# Side-chain requirements of a nanobody against a pyridoxamine 5'-phosphate oxidase family protein

Target sequence: MGTVKDLYLEEGIEKMKDLAEDVRICMFCTSSDSLPFTTRPMATSKVDDDGTIWFLSSKDSEKNFEIMENANVQLIYSKPGDSKFMSVYGIASIQTSQAKIDELWNPLAKAWFTEGNEDPNISVIRFIPQTAQYWDTAHGKVISLISIAASALTGKSHDDGIEGHIKL

Starting nanobody (VHH) sequence: QVQLVESGGGLVQPGGSLRLSCAASRSVSSFVYVGWYRQAPGKERESVASHFYGVRIFYADSVKGRFTISRDNAKNTVYLQMNSLKPEDTAVYYCTTVPRNEGVDSWGQGTQVTVSS

Predicted structure:
Amino acid sequence: MGTVKDLYLEEGIEKMKDLAEDVRICMFCTSSDSLPFTTRPMATSKVDDDGTIWFLSSKDSEKNFEIMENANVQLIYSKPGDSKFMSVYGIASIQTSQAKIDELWNPLAKAWFTEGNEDPNISVIRFIPQTAQYWDTAHGKVISLISIAASALTGKSHDDGIEGHIKL
Amino acid sequence: QVQLVESGGGLVQPGGSLRLSCAASRSVSSFVYVGWYRQAPGKERESVASHFYGVRIFYADSVKGRFTISRDNAKNTVYLQMNSLKPEDTAVYYCTTVPRNEGVDSWGQGTQVTVSS
């Protein structure tokens, strides 16, 4: 019987970052309140040490409008050859900071943004993870739930971090 | 859109302290994330401190133990207390947030911190 191991806080962020960087390409799912929901492949541009995930996106893309209507996003990372899979729920937001575009810019992105890092159609998606579930085993079926916790605060006098639960 | 205004920057000697403030135009309790970034001349903007609402606080290794991020929900303000400042902390400091329901994040205009003799 496989063992489910839940990861919280720092361990959860480290595992999510490792999987996201290893797999890199995810299915980026928007409009989760509609059926069929909308999805497309997207390259993970960067994962910060705090767990924030960054993407480059076209300003006039359907996904950007969909995020502005419903900011709830699901990312699906799949690397079947290594038996690695991860699903991450989080909140997305759009920005157009040139400083951030320059930081995230990769020459391969020129295939979509033909004017380079100053292409006026570039935008940035910032993704704040809330919870994740992963499968990472050479032997199959180990399922672990990553909770990065989110909305409920203890709020009362603390500097040491707060745990909470994401309700899906 | 959320408006963010940073303040509290300035010139300080090494070893000194500053407290940066970031006033938000709406309730900070509606944010899933607030953070402080900094950008030194010729360098990329980097995350300094992050507060995931109800989850955790993150600090860059270069500032751990010296900087403290906090929030005052009643005043809609995010703070960065910076102690034991070093010349390497010289940068423009930016506040940023991600609201739960708007799909657009916000950045402040930045406040200059200069640490020098």

The target is a pyridoxamine 5'-phosphate oxidase family protein from Bacteroidota. The site spans strands bearing Ile91, Ile94, Arg126 and Ile128, an acidic loop containing Asp49 and Asp50, and the helical residues Leu9, Ile13 and Met68. The binder's CDR2 covers the loop, while CDR1 and CDR3 meet the strands. Both chains are numbered sequentially, not by an antibody scheme.

All structures and effects on binding described here are computed rather than measured. Each round modifies the best design so far, called the reference.

## 1. T96S

Shortening a CDR3 side chain by T96S is predicted to improve binding, and the variant becomes the reference. Both threonine and serine hydrogen-bond to target Arg126, so the contacts do not explain the gain. Losing the methyl group may let the hydroxyl sit more comfortably.

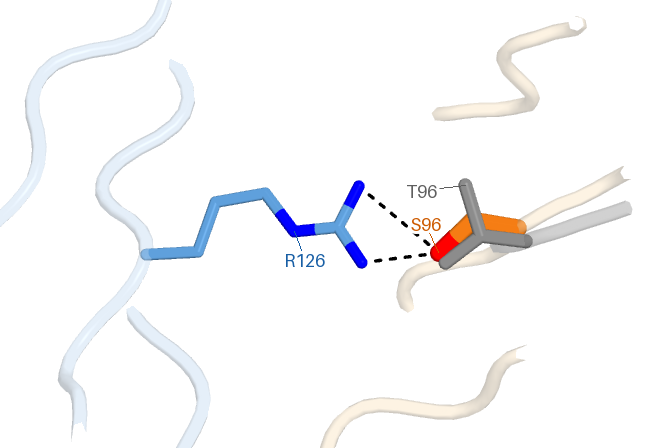
T96S beside target Arg126, with the old side chain gray, the new one orange and the target blue. Throughout, dashed lines are the polar contacts of just the one model drawn; only those that persist from model to model count as bonds in the text.

## 2. V32T and F58I

Together, V32T in CDR1 and F58I in CDR2 are predicted to impair binding severely, and neither is kept. In the reference, Val32 rests against target Ile91, and Phe58 lies over target Asp49 and Asp50. The variant cannot be placed reliably. Either added polarity beside Ile91 or the loss of the ring could be responsible.

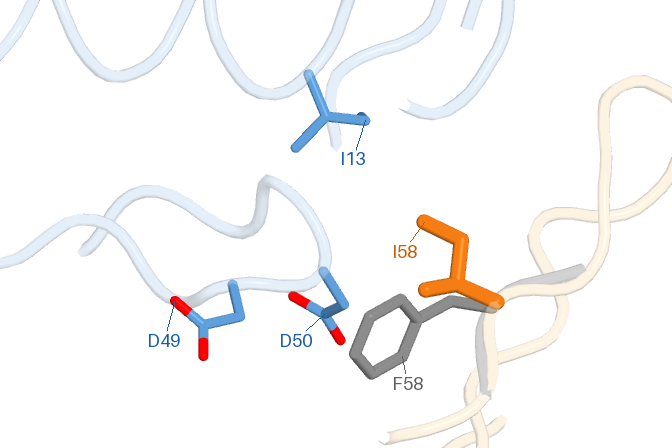
F58I overlaid on the reference pose, with target Ile13, Asp49 and Asp50.

## 3. G103I

The CDR3 change G103I is predicted to be strongly deleterious, so glycine stays. Gly103 forms a backbone-to-backbone hydrogen bond with target Ile94, whereas the variant has no dependable binding mode. A bulky, branched side chain probably hinders this close approach to the strand.

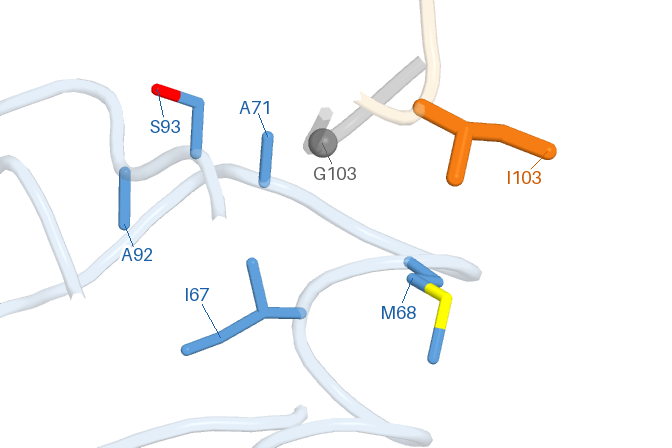
G103I among target Ile67, Met68, Ala71, Ala92 and Ser93.

## 4. F52R

With F52R in CDR2, the nanobody is predicted to bind far worse, and the reference stands. Phe52 lies against target Asp50 and Ile128. Arginine could in principle pair with the aspartate, but no convincing complex emerges. Its length and charge may suit the neighbouring isoleucine poorly.

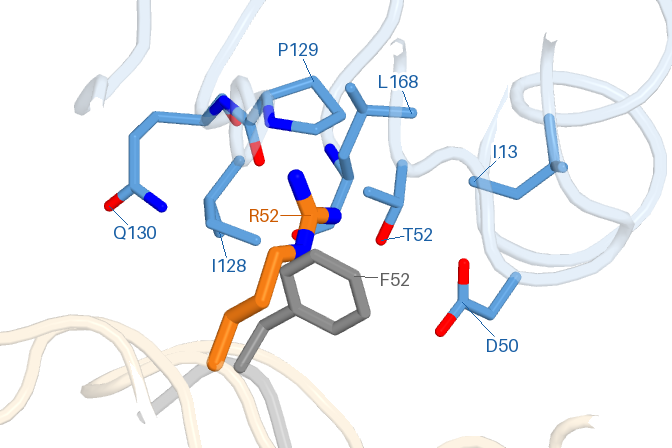
F52R overlaid on the reference pose, near target Asp50, Thr52 and Ile128.

## 5. V32I and F58Y

The pair V32I and F58Y makes the design much less likely to bind, by the model, and is discarded. It adds a carbon to the residue facing target Ile91 and a hydroxyl to the ring over target Asp49 and Asp50. The variant's orientation is uncertain. Space may be tight at either position, but the two effects cannot be separated.

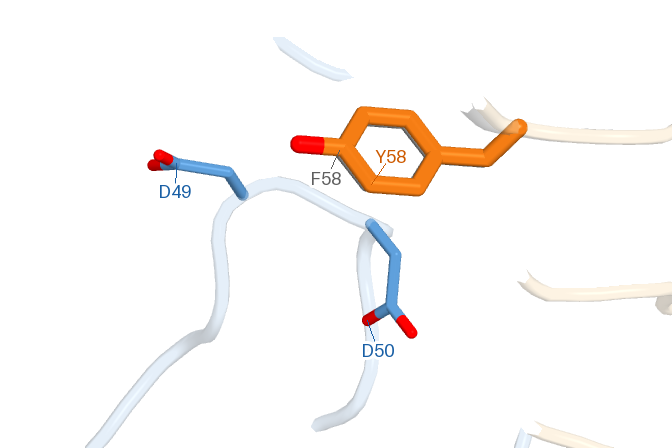
F58Y overlaid on the reference pose, with target Asp49 and Asp50.

## 6. F52K

F52K is predicted to impair binding greatly, and phenylalanine is retained. No trustworthy arrangement replaces the ring's contacts with target Asp50 and Ile128. Together with round 4, this suggests that a long cationic side chain is unsuitable here despite the nearby acid.

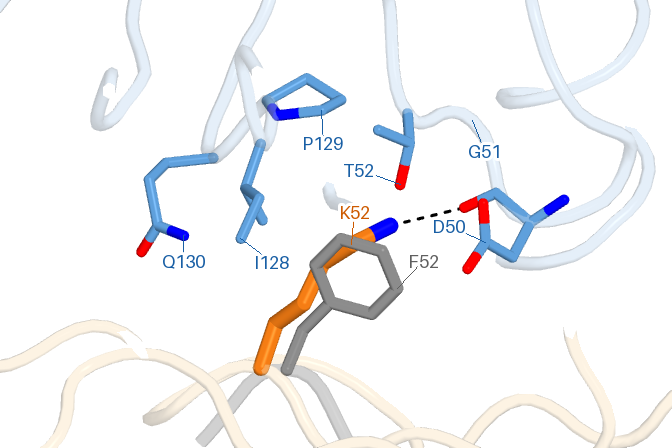
F52K near target Asp50, Thr52 and Ile128.

## 7. V98I and D105V

Combining V98I and D105V in CDR3 is predicted to be highly deleterious, leaving the reference unchanged. Binder Val98 contacts target Ser93, Arg126 and Ile128. Binder Asp105 forms a salt bridge with Arg126, a hydrogen bond with Gln95 and a backbone hydrogen bond with Ile94. Valine cannot supply the charge and isoleucine may crowd its neighbours, but without a reliable structure neither can be singled out.

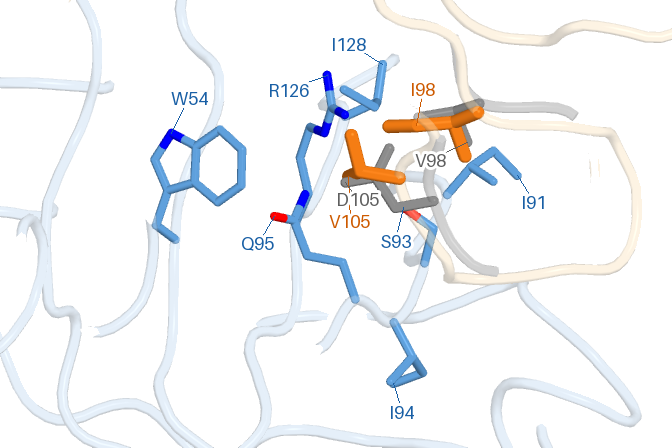
V98I and D105V overlaid on the reference pose, with target Ser93, Ile94, Gln95, Arg126 and Ile128.

## 8. R56Y and N101S

The variant carrying R56Y in CDR2 and N101S in CDR3 is predicted to bind far better, and both changes are carried forward. Arg56 contacts target Ile13 and hydrogen-bonds to the Asp50 backbone. Tyr56 gives up that bond and lies against both Leu9 and Ile13, a hydrophobic patch suited to a ring. Ser101 grazes target Met68 and Ala71, where Asn101 has no persistent partner.

Elsewhere, binder Tyr37 and Ser47 gain hydrogen bonds to target Asp48 and Asp50, respectively, and binder Tyr53 meets Ile91. The benefit may therefore reflect better seating overall, and cannot be assigned to one change.

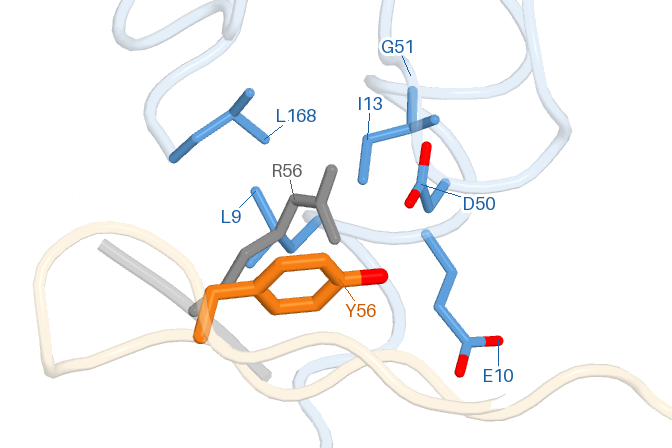
R56Y with target Leu9, Glu10, Ile13 and Asp50.

## 9. F52Q

F52Q is predicted to be beneficial and enters the reference. Glutamine exchanges the ring's contacts with target Asp50 and Ile128 for a hydrogen bond to the Asp50 backbone. New hydrogen bonds also join binder Tyr33 to Asp50, binder Tyr53 to the Ile91 backbone, and binder Asp105 to Ser93, although Asp105 loses packing against Gln95 and Arg126. A neutral amide apparently fits this partly polar spot as arginine and lysine do not.

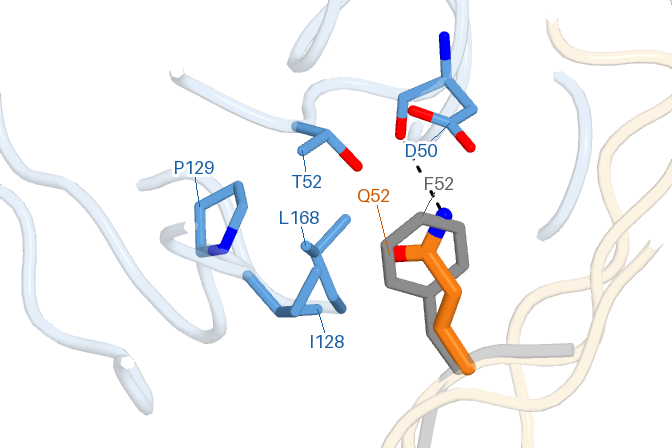
F52Q with target Asp50, Thr52 and Ile128.

## 10. S96T and S101N

Restoring two starting residues through S96T and S101N is predicted to impair binding sharply, so both serines remain. Thr96 keeps the hydrogen bond to target Arg126 and also presses against it, while Asn101 brushes Met68 but no longer Ala71. Binder Tyr53 loses its hold on target Ile91, and binder Glu44 its packing against Glu103. These distant losses may outweigh the added contact.

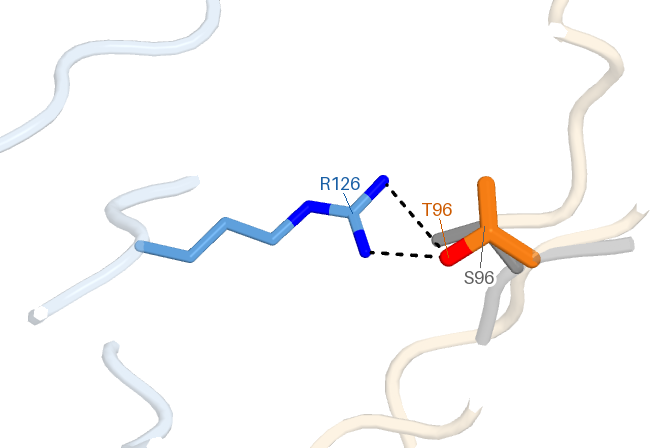
S96T, one of the paired changes, beside target Arg126.

## 11. S96T

On its own, S96T is predicted to be deleterious, though less so than the pair, and is not adopted. Threonine again adds packing against target Arg126. Binder Asp105 settles against Gln95 and Arg126 but loses its Ser93 contacts and its backbone bond with Ile94, so the methyl group seems to disturb strand pairing. The larger penalty in round 10 implies that Ser101 also contributes, at least alongside Thr96.

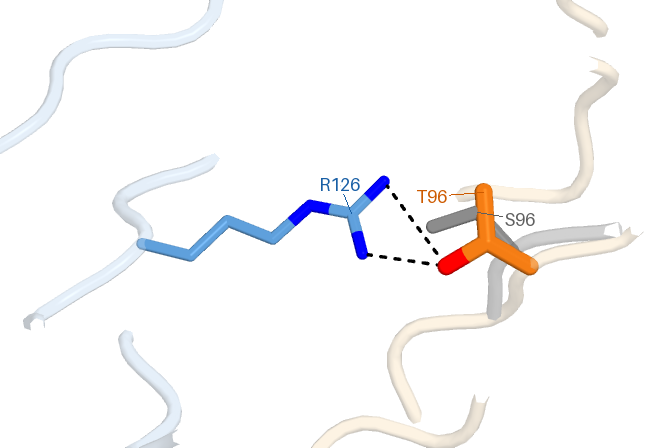
S96T beside target Arg126.

## 12. V104I

After V104I in CDR3, the design is far less likely to bind, by the model, and valine is kept. Both residues contact target Met68, but with isoleucine the nanobody shifts, and its Tyr53 loses both packing and hydrogen bonding to Ile91. One extra carbon appears enough to unsettle another loop.

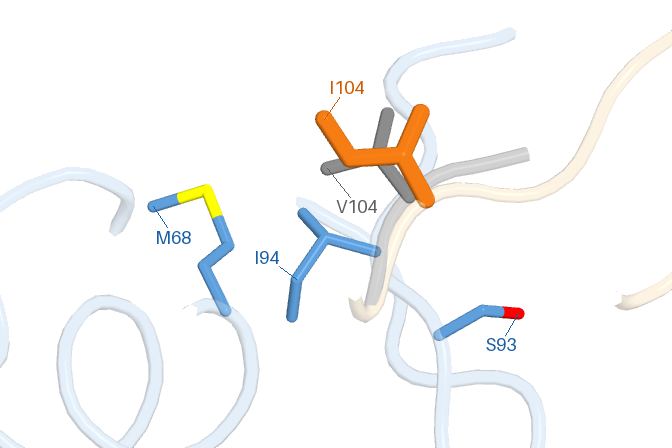
V104I with target Met68, Ser93 and Ile94.

## 13. S101N and V104I

Pairing S101N with V104I is predicted to be strongly deleterious, and the reference holds. Asn101 lightly contacts target Met68, Ala71 and Asn72, while Ile104 leaves Met68 and only skims Ser93 and Ile94. Binder Val32 gains contact with Ile128, but binder Ser47 loses its bond to Asp50 and Tyr53 again disengages from Ile91. This recurring loss suggests that the Tyr53 contact matters.

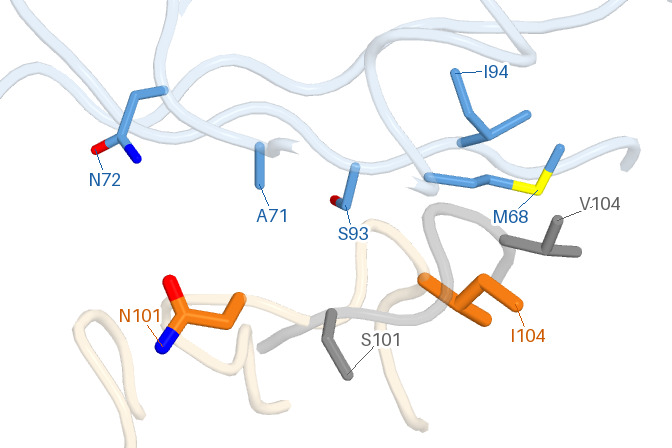
S101N and V104I with target Met68, Ala71, Asn72, Ser93 and Ile94.

## 14. Y56F and G103S

A design with Y56F and G103S is predicted to bind much worse and is set aside. Its position on the target is unresolved. Phenylalanine could plausibly preserve the contact of Tyr56 with target Leu9 and Ile13, whereas serine might disrupt the Gly103 backbone bond with Ile94. That reading agrees with round 3, but the lost hydroxyl may also count.

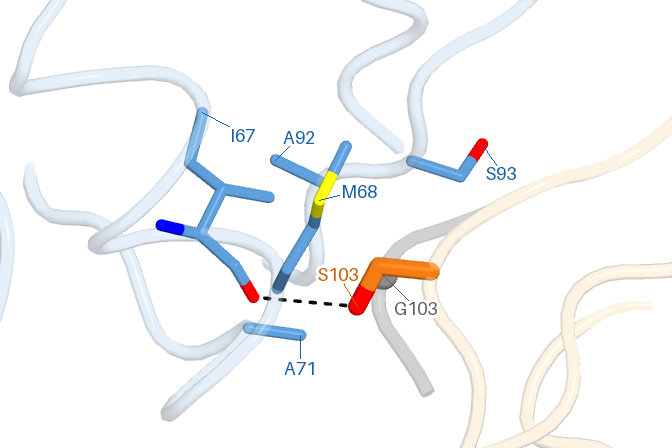
G103S among target Ile67, Met68, Ala71, Ala92 and Ser93.

## 15. D105I

D105I is predicted to impair binding heavily, and aspartate is retained. The variant yields no well-defined complex. Isoleucine cannot reproduce the salt bridge to target Arg126 or offer side-chain hydrogen bonds to Ser93 and Gln95. As with valine in round 7, a hydrophobic residue seems ill-suited to this polar cluster.

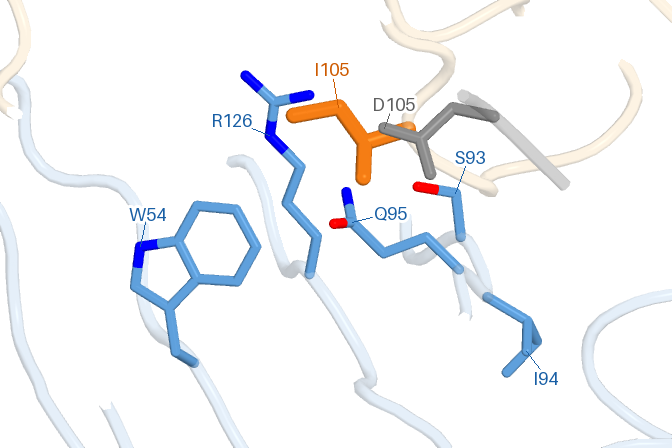
D105I overlaid on the reference pose, with target Ser93, Ile94, Gln95 and Arg126.

## The resulting design and the target's preferences

The best design carries F52Q, R56Y, T96S and N101S. It is predicted to bind far better than the starting nanobody, and its interface is modelled with confidence.

Final sequence: QVQLVESGGGLVQPGGSLRLSCAASRSVSSFVYVGWYRQAPGKERESVASHQYGVYIFYADSVKGRFTISRDNAKNTVYLQMNSLKPEDTAVYYCSTVPRSEGVDSWGQGTQVTVSS

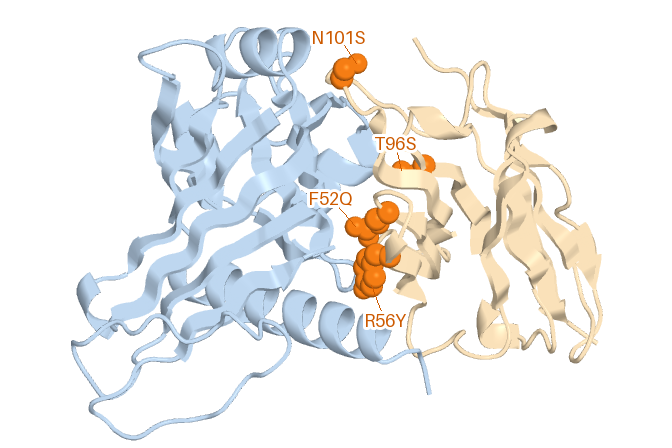
The final complex, with the target pale blue, the binder pale orange and the changed side chains as orange spheres.

The predictions favor a CDR3 that pairs with the backbone of target Ile94 through Gly103 and Asp105, with the aspartate also bridging to Arg126. Nearby binder positions do best with compact residues: serine at 96 and probably 101, and valine at 104 against target Met68. In CDR2, they favor a neutral hydrogen-bond donor at 52, an undisturbed Tyr53 against target Ile91 and, on the evidence of a paired change, tyrosine at 56 over Leu9 and Ile13. Binder hydroxyl groups at 33, 37, 47 and 50 complement target Asp48 and Asp50.

The predictions disfavor long cations at binder position 52, a side chain at 103, extra bulk at 96 or 104, and branched hydrophobic residues at 105. Val32, Phe58 and Val98 are also best left in place, although each is altered only in combination.